A site that mixes positive charge with exposed hydrocarbon poses a double problem: a binder has to pair with the charges and cover the nonpolar patches without burying polar groups that have no partner. The target, a helix-turn-helix DNA binding domain protein from Omegavirus, presents such a surface, with arginine and lysine among leucine, valine and cysteine. All structures and binding changes described here are model predictions, not experimental observations.

Target sequence: MSLTDRLAARRQYATLSNNGCATCKWLATRSNQERADIDAWIDAGLSLTPLHEECVAEGLPVGLSAFTGHVRKCHKR

Starting antibody Fv: VH: EVQLVQSGAEVKKPGESLRISCKGSGYISPNDFIEWVRQMPGKGLEWMGDIHLDNSITTYSPSFQGHVTISADKSISTAYLQWSSLKASDTAMYYCARDMVRIGRVLEYWGQGTLVTVSS VL: DIVMTQTPLSLPVTPGEPASISCKSSQSLLNEYQGRNQLTWYLQKPGQSPQLLIYWASNRASGVPDRFSGSGSGTDFTLKISRVEAEDVGVYYCQNTLSNPDTFGQGTKLEIK

A model of the two together, with the target as the first chain:
């Protein structure tokens, strides 16, 4: 991913409201397919650790504890 | 059918340790959470904290942080609430609840409660 | 901590009549990214464990009769029972499920008079 693409993603994230969890805020910058893939992983009962690692590689700005908290409070039913 | 079965009532003295349990039966997703709720005699509900069954990451209410320990053994679908030194003010009913997160609906199951009585 | 304030604290009702319970939060419970108000209602019948009634402010849980409805947004929420039945007696709680700690309201005791 180019520097231009990475800066655009960071700018989009920075302009979103902070009224909500930081994982939700990051997910709003992802495609519909990416969100669906993340939801499917969680719903399958697969480990959150490797999912979190992949999300961090794509710019998720929170640790596993905050990511786990997002799953409890905000994961789509 | 999912059920949460809690350990039996306890009568303890101040200073004693205690661990109570909450065991799930039926299908329990590793991504489910168990939360603990206190209800002191004649009082309302107080959220104590929760645990993710698969990774054991816990969250505590500030009111309970450092006063209790929440843990889990995912191999037997069981969560625990533990005190190292009980106080008379710990006398209460303790409930566990499961937050089952699925696409389409949220279902929540509660255990039957564990009465803990701490008196000299 | 988000403070949850319920009114009334005691609610005597004649069978067949409607009932309404207010819950106000000290901060908005709207998750702006999902568009959902993370407010949950429970009923604790005498001698029983709490049971889920309403999640995300207005969604009835499975098995909950349609005489129960939830509404509201932001900081102001309402639970309504269109026709109170004897089995509806108990204490009703609202709960913040947006942010830790997941604070409960004080409870509203519904009684048949």

Numbering runs sequentially along each chain and follows no antibody scheme. Antibody residues are marked heavy or light.

## Trial 1: light N100D

Light N100, in CDR-L3, only grazes target K73. Replacing it with aspartate leaves predicted binding about the same, so the starting antibody remains the working design. The aspartate forms salt bridges with target R72 and K73, but heavy E35 loses its bridge to R72, and positively charged heavy R105 moves near that arginine. Gains and losses may cancel.

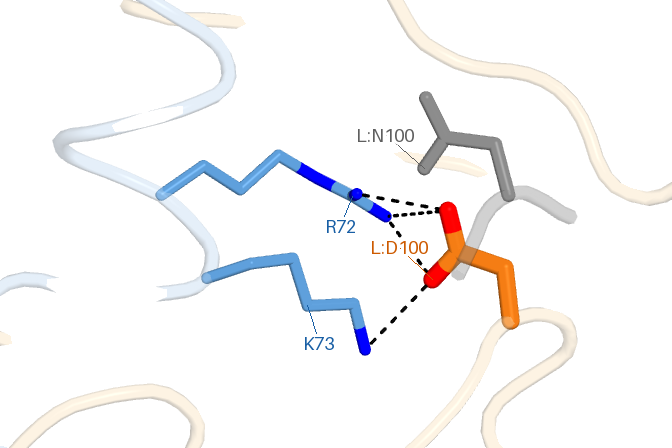
Light N100D beside target R72 and K73, with the old side chain gray, the new one orange and target residues blue. Each close-up shows one of several predicted models, with close polar atoms joined by dashes; some don't hold up in repeat predictions, and the text doesn't count them.

## Trial 2: heavy D99E

Heavy D99, in CDR-H3, has marginal contact with target R72. Lengthening it to glutamate is predicted to weaken binding greatly. The model finds no reliable placement for the variant, so new contacts cannot be read. Since the charge is unchanged, side-chain length or loop shape probably matters.

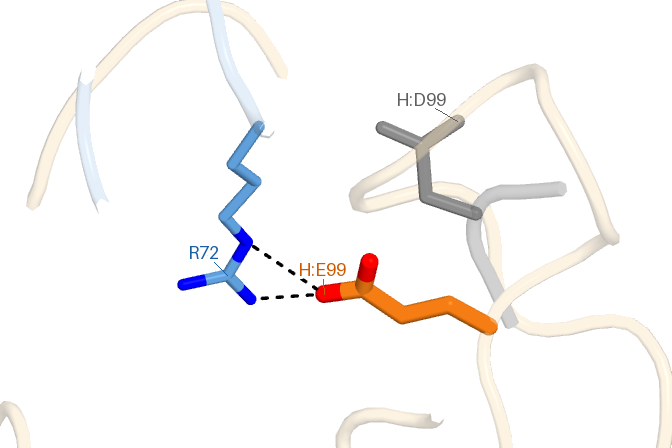
Heavy D99E with target R72.

## Trial 3: heavy F33K

The ring of heavy F33, in CDR-H1, rests against target T68, V71 and R72. With lysine here, the antibody is far less likely to bind, by the model, and its bound geometry is uncertain. The replacement plausibly removes a broad nonpolar surface while bringing positive charge toward R72.

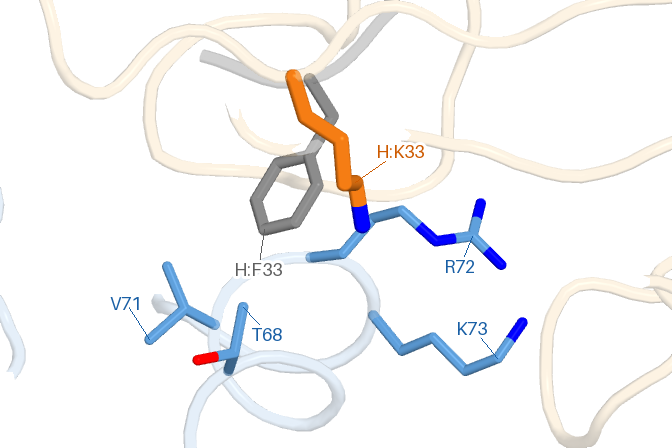
Heavy F33K laid onto the earlier design's pose, with target T68, V71, R72 and K73.

## Trial 4: heavy D50E

Heavy D50, in CDR-H2, lies against target R72 and forms a salt bridge with it. Glutamate is computed to be unfavorable. Both interactions survive, so the contacts do not explain the loss, though the longer side chain may need a strained conformation to keep them.

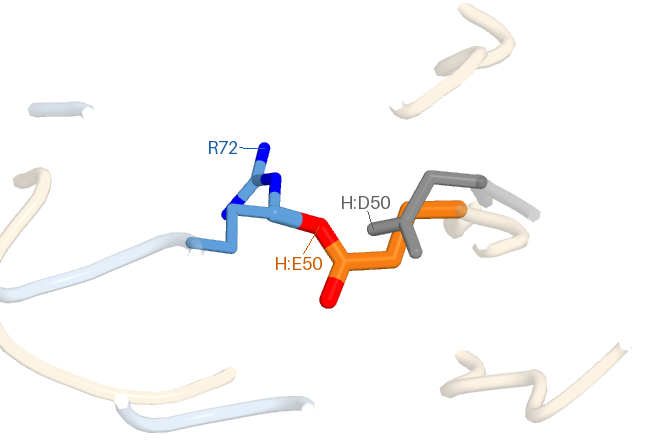
Heavy D50E with target R72.

## Trial 5: light Y33E

Light Y33, in CDR-L1, covers target L16, C24 and K25 and hydrogen-bonds to the backbone of S17. Changing it to glutamate is predicted to impair binding severely. The new residue touches only target G20 and C24, and light D102 loses its salt bridge to target K73. A carboxylate seems a poor substitute for the broad ring, even with a target lysine nearby.

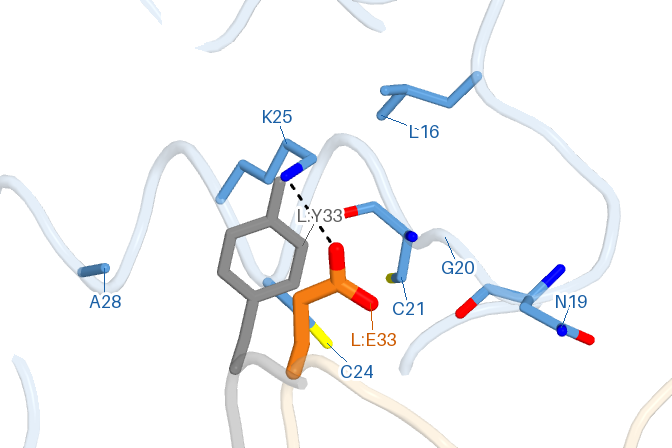
Light Y33E among target residues including L16, G20, C24 and K25.

## Trial 6: light Y55N

Light Y55 is a framework residue that leans on target R77. The asparagine variant is predicted to bind more tightly and becomes the working design. Asparagine makes no lasting target contact, light W56 also leaves R77, and heavy R102 takes over from heavy I103 against target D43. Removing the ring may let the target's C-terminus and CDR-H3 settle more comfortably.

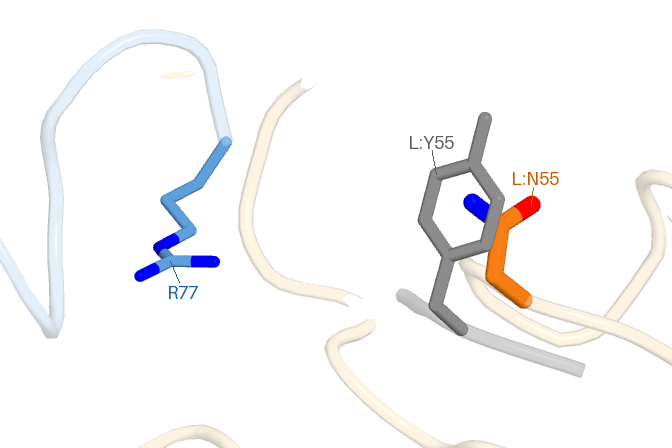
Light Y55N with target R77.

## Trial 7: heavy G104V

Heavy G104, in CDR-H3, brushes target H75 and K76. Valine here is predicted to weaken binding. It makes only a glancing contact with target R77, so the added bulk buys little. The loop may depend on backbone angles that glycine adopts more easily than a branched residue.

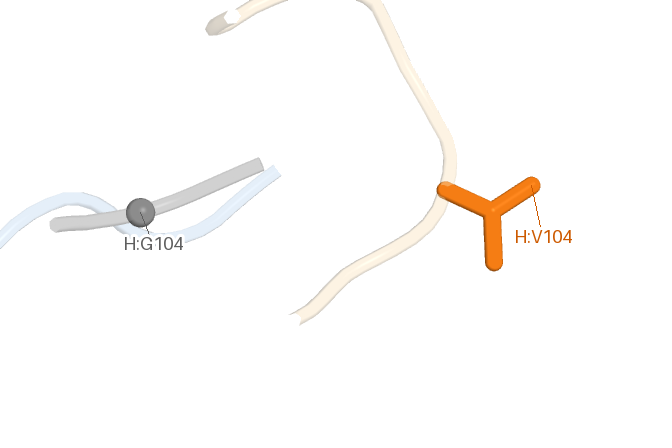
Heavy G104V, with the old binder laid onto the new pose and no target residue close enough to draw.

## Trial 8: heavy M100E

Heavy M100, also in CDR-H3, has no consistent contact with the target. Its replacement by glutamate is computed to be favorable and is carried forward. The glutamate finds no steady partner either, so direct contacts cannot account for the gain. Longer-range attraction to the target's basic C-terminal stretch is one possibility.

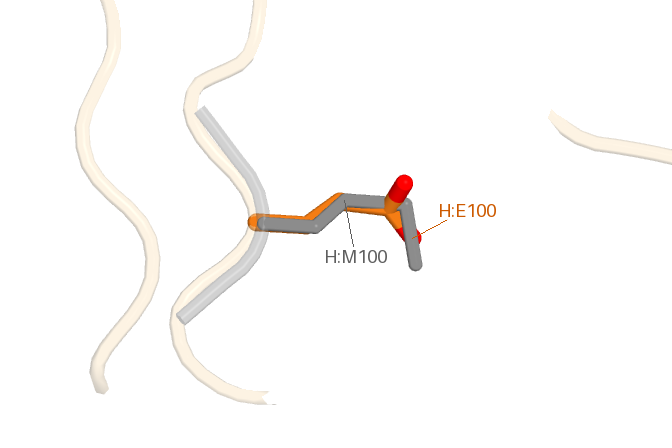
Heavy M100E, with no target residue close enough to draw.

## Trial 9: heavy P30L

Heavy P30, in CDR-H1, just reaches target G45. With leucine, the antibody is predicted to bind more weakly. The contact with G45 stays marginal, while heavy D99 gains a salt bridge to target R77 and light R36 a hydrogen bond to its backbone. Losing proline's restraint on the loop may outweigh these additions.

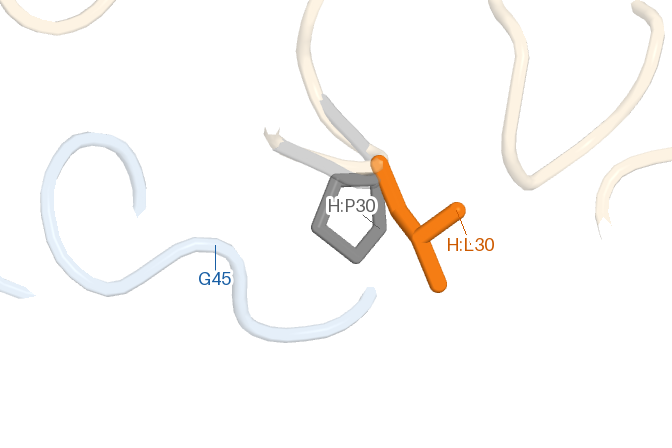
Heavy P30L with target G45.

## Trial 10: heavy H52K

Heavy H52, in CDR-H2, sits against target L48 and T68. Lysine is computed to be strongly unfavorable. It touches the same pair, but heavy N31 loses contact with L48, and light Y33 loses its hydrogen bond to target S17. The likely cost is a charge held against a largely nonpolar patch, away from water.

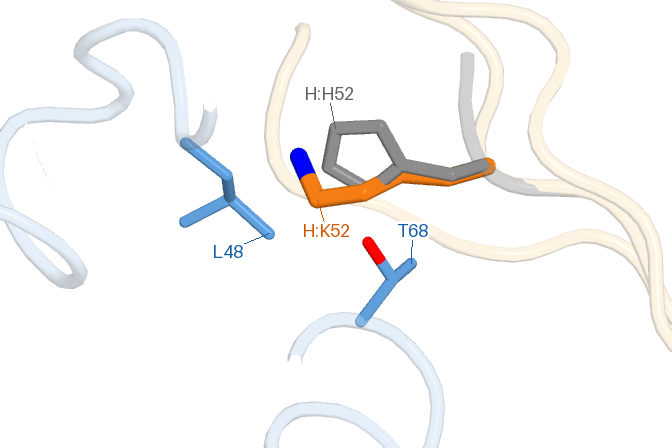
Heavy H52K with target L48 and T68.

## Trial 11: light N31S

Light N31, in CDR-L1, makes faint contact with target C74. Shortening it to serine is predicted to improve binding, and the replacement joins the working design. Serine has no steady target contact, but heavy V106 and light Q34 now meet target R77, and heavy V101 shifts from target H75 to V71. Light Q38 loses a hydrogen bond to target K73. The benefit appears indirect, perhaps from letting neighboring loops reseat.

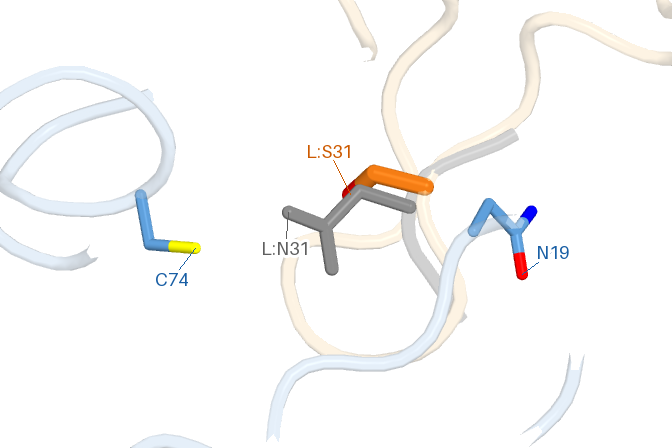
Light N31S with target N19 and C74.

## Trial 12: light S31V

Light S31, which has no regular partner on the target, is changed to valine. By the model, this variant is less likely to bind, and serine stays. Valine gains no steady contact, while light Y33 loses target C24, heavy V101 trades target V71 for I42, and heavy V106 leaves target R77. A small polar residue may support this loop better than either valine or asparagine.

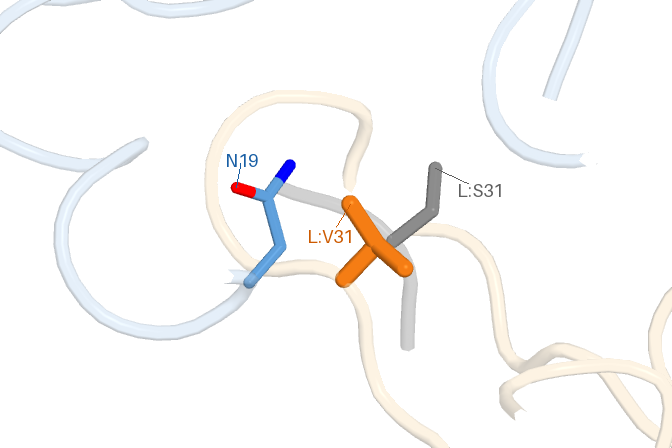
Light S31V with target N19.

## Trial 13: light Y33K

In the working design, light Y33 lies against target C24 and K25. Lysine is predicted to weaken binding sharply. It contacts target T15 and L16 instead, and light Q34 loses target C74. Because both charges fare badly at this position, loss of the aromatic ring is a likelier explanation than the sign of the charge.

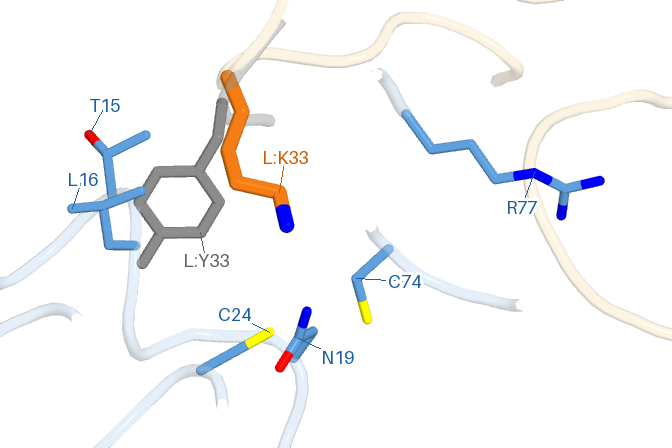
Light Y33K, with the old binder laid onto the new pose, near target T15, L16, N19, C24, C74 and R77.

## Trial 14: heavy N31V

Heavy N31, in CDR-H1, hydrogen-bonds to the backbone of target I42 and L46 and touches G45 and L48. The valine variant is predicted to bind far more weakly. Of those contacts, only the one with G45 remains. Valine's side chain cannot form hydrogen bonds, so the replacement probably removes an anchor where the target helix turns into a loop.

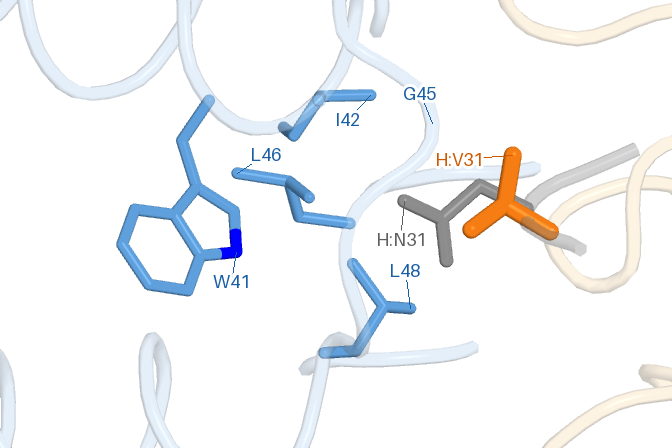
Heavy N31V with target W41, I42, G45, L46 and L48.

## Trial 15: heavy H52W

This trial puts tryptophan in place of heavy H52, which contacts target L48 and T68. The replacement is predicted to impair binding greatly. No dependable bound arrangement emerges, but the double ring may simply be too large. Together with the lysine result, this suggests a space suited to a compact, mostly uncharged residue.

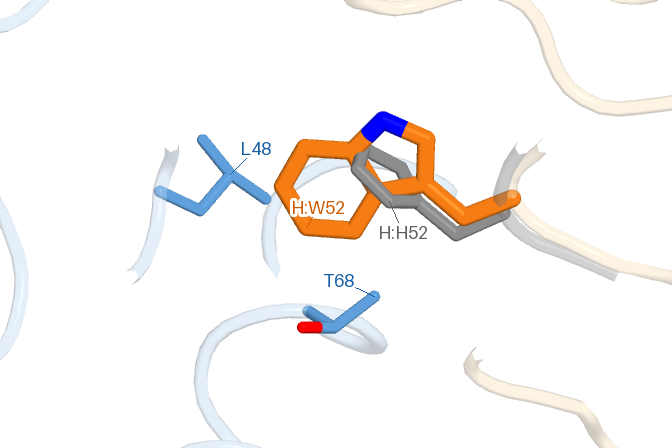
Heavy H52W laid onto the earlier design's pose, with target L48 and T68.

## Trial 16: heavy I57W

Heavy I57, in CDR-H2, fits against target L64, S65 and T68. Tryptophan is computed to be unfavorable. It keeps S65 and T68 but trades L64 for G69, and light N100 loses a hydrogen bond to target R72. The larger side chain may shift how this helix sits in the binding site.

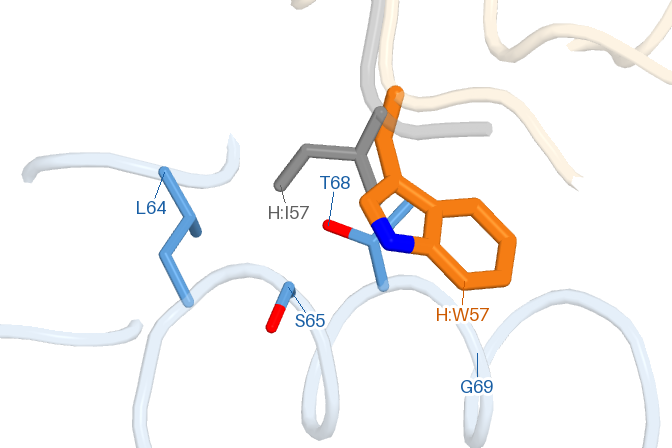
Heavy I57W with target L64, S65, T68 and G69.

## The resulting design and what the target favors

The best design carries light Y55N + heavy M100E + light N31S. It is predicted to bind far more tightly than the start, and its interface is modelled with confidence.

Final sequence: VH: EVQLVQSGAEVKKPGESLRISCKGSGYISPNDFIEWVRQMPGKGLEWMGDIHLDNSITTYSPSFQGHVTISADKSISTAYLQWSSLKASDTAMYYCARDEVRIGRVLEYWGQGTLVTVSS VL: DIVMTQTPLSLPVTPGEPASISCKSSQSLLSEYQGRNQLTWYLQKPGQSPQLLINWASNRASGVPDRFSGSGSGTDFTLKISRVEAEDVGVYYCQNTLSNPDTFGQGTKLEIK

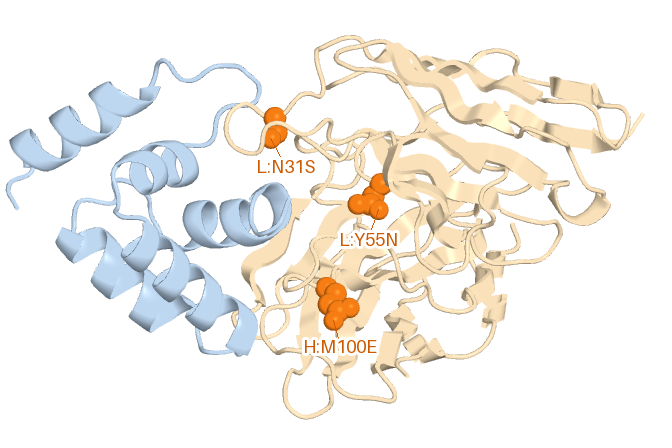
The whole final complex, with the target pale blue, the binder pale orange and side chains that differ from the start as orange spheres.

The predictions favor an acidic cluster around target R72, formed by heavy E35, D50 and D99 with light D102, which also pairs with target K73. Aspartate is preferred to glutamate at heavy 50 and 99, and another acid at light 100 brings no clear gain.

Around that cluster, they favor aromatic rings at heavy 33, against target T68, V71 and R72, and at light 33, against target C24 and K25. Compact heavy H52 and branched heavy I57 suit the surface around target T68, while heavy N31 supplies an amide for the target backbone. Target R77 is held in the final model by hydrogen bonds from light R36, Q38 and T97, which these trials do not test.

The predicted gains come from side chains that end up without steady target contact: smaller polar residues at light 31 and 55, and an acid at heavy 100. The model disfavors replacing the rings at heavy 33, heavy 52 or light 33 with charged residues, putting tryptophan at heavy 52 or 57, and exchanging heavy P30 or G104 for larger hydrophobic residues.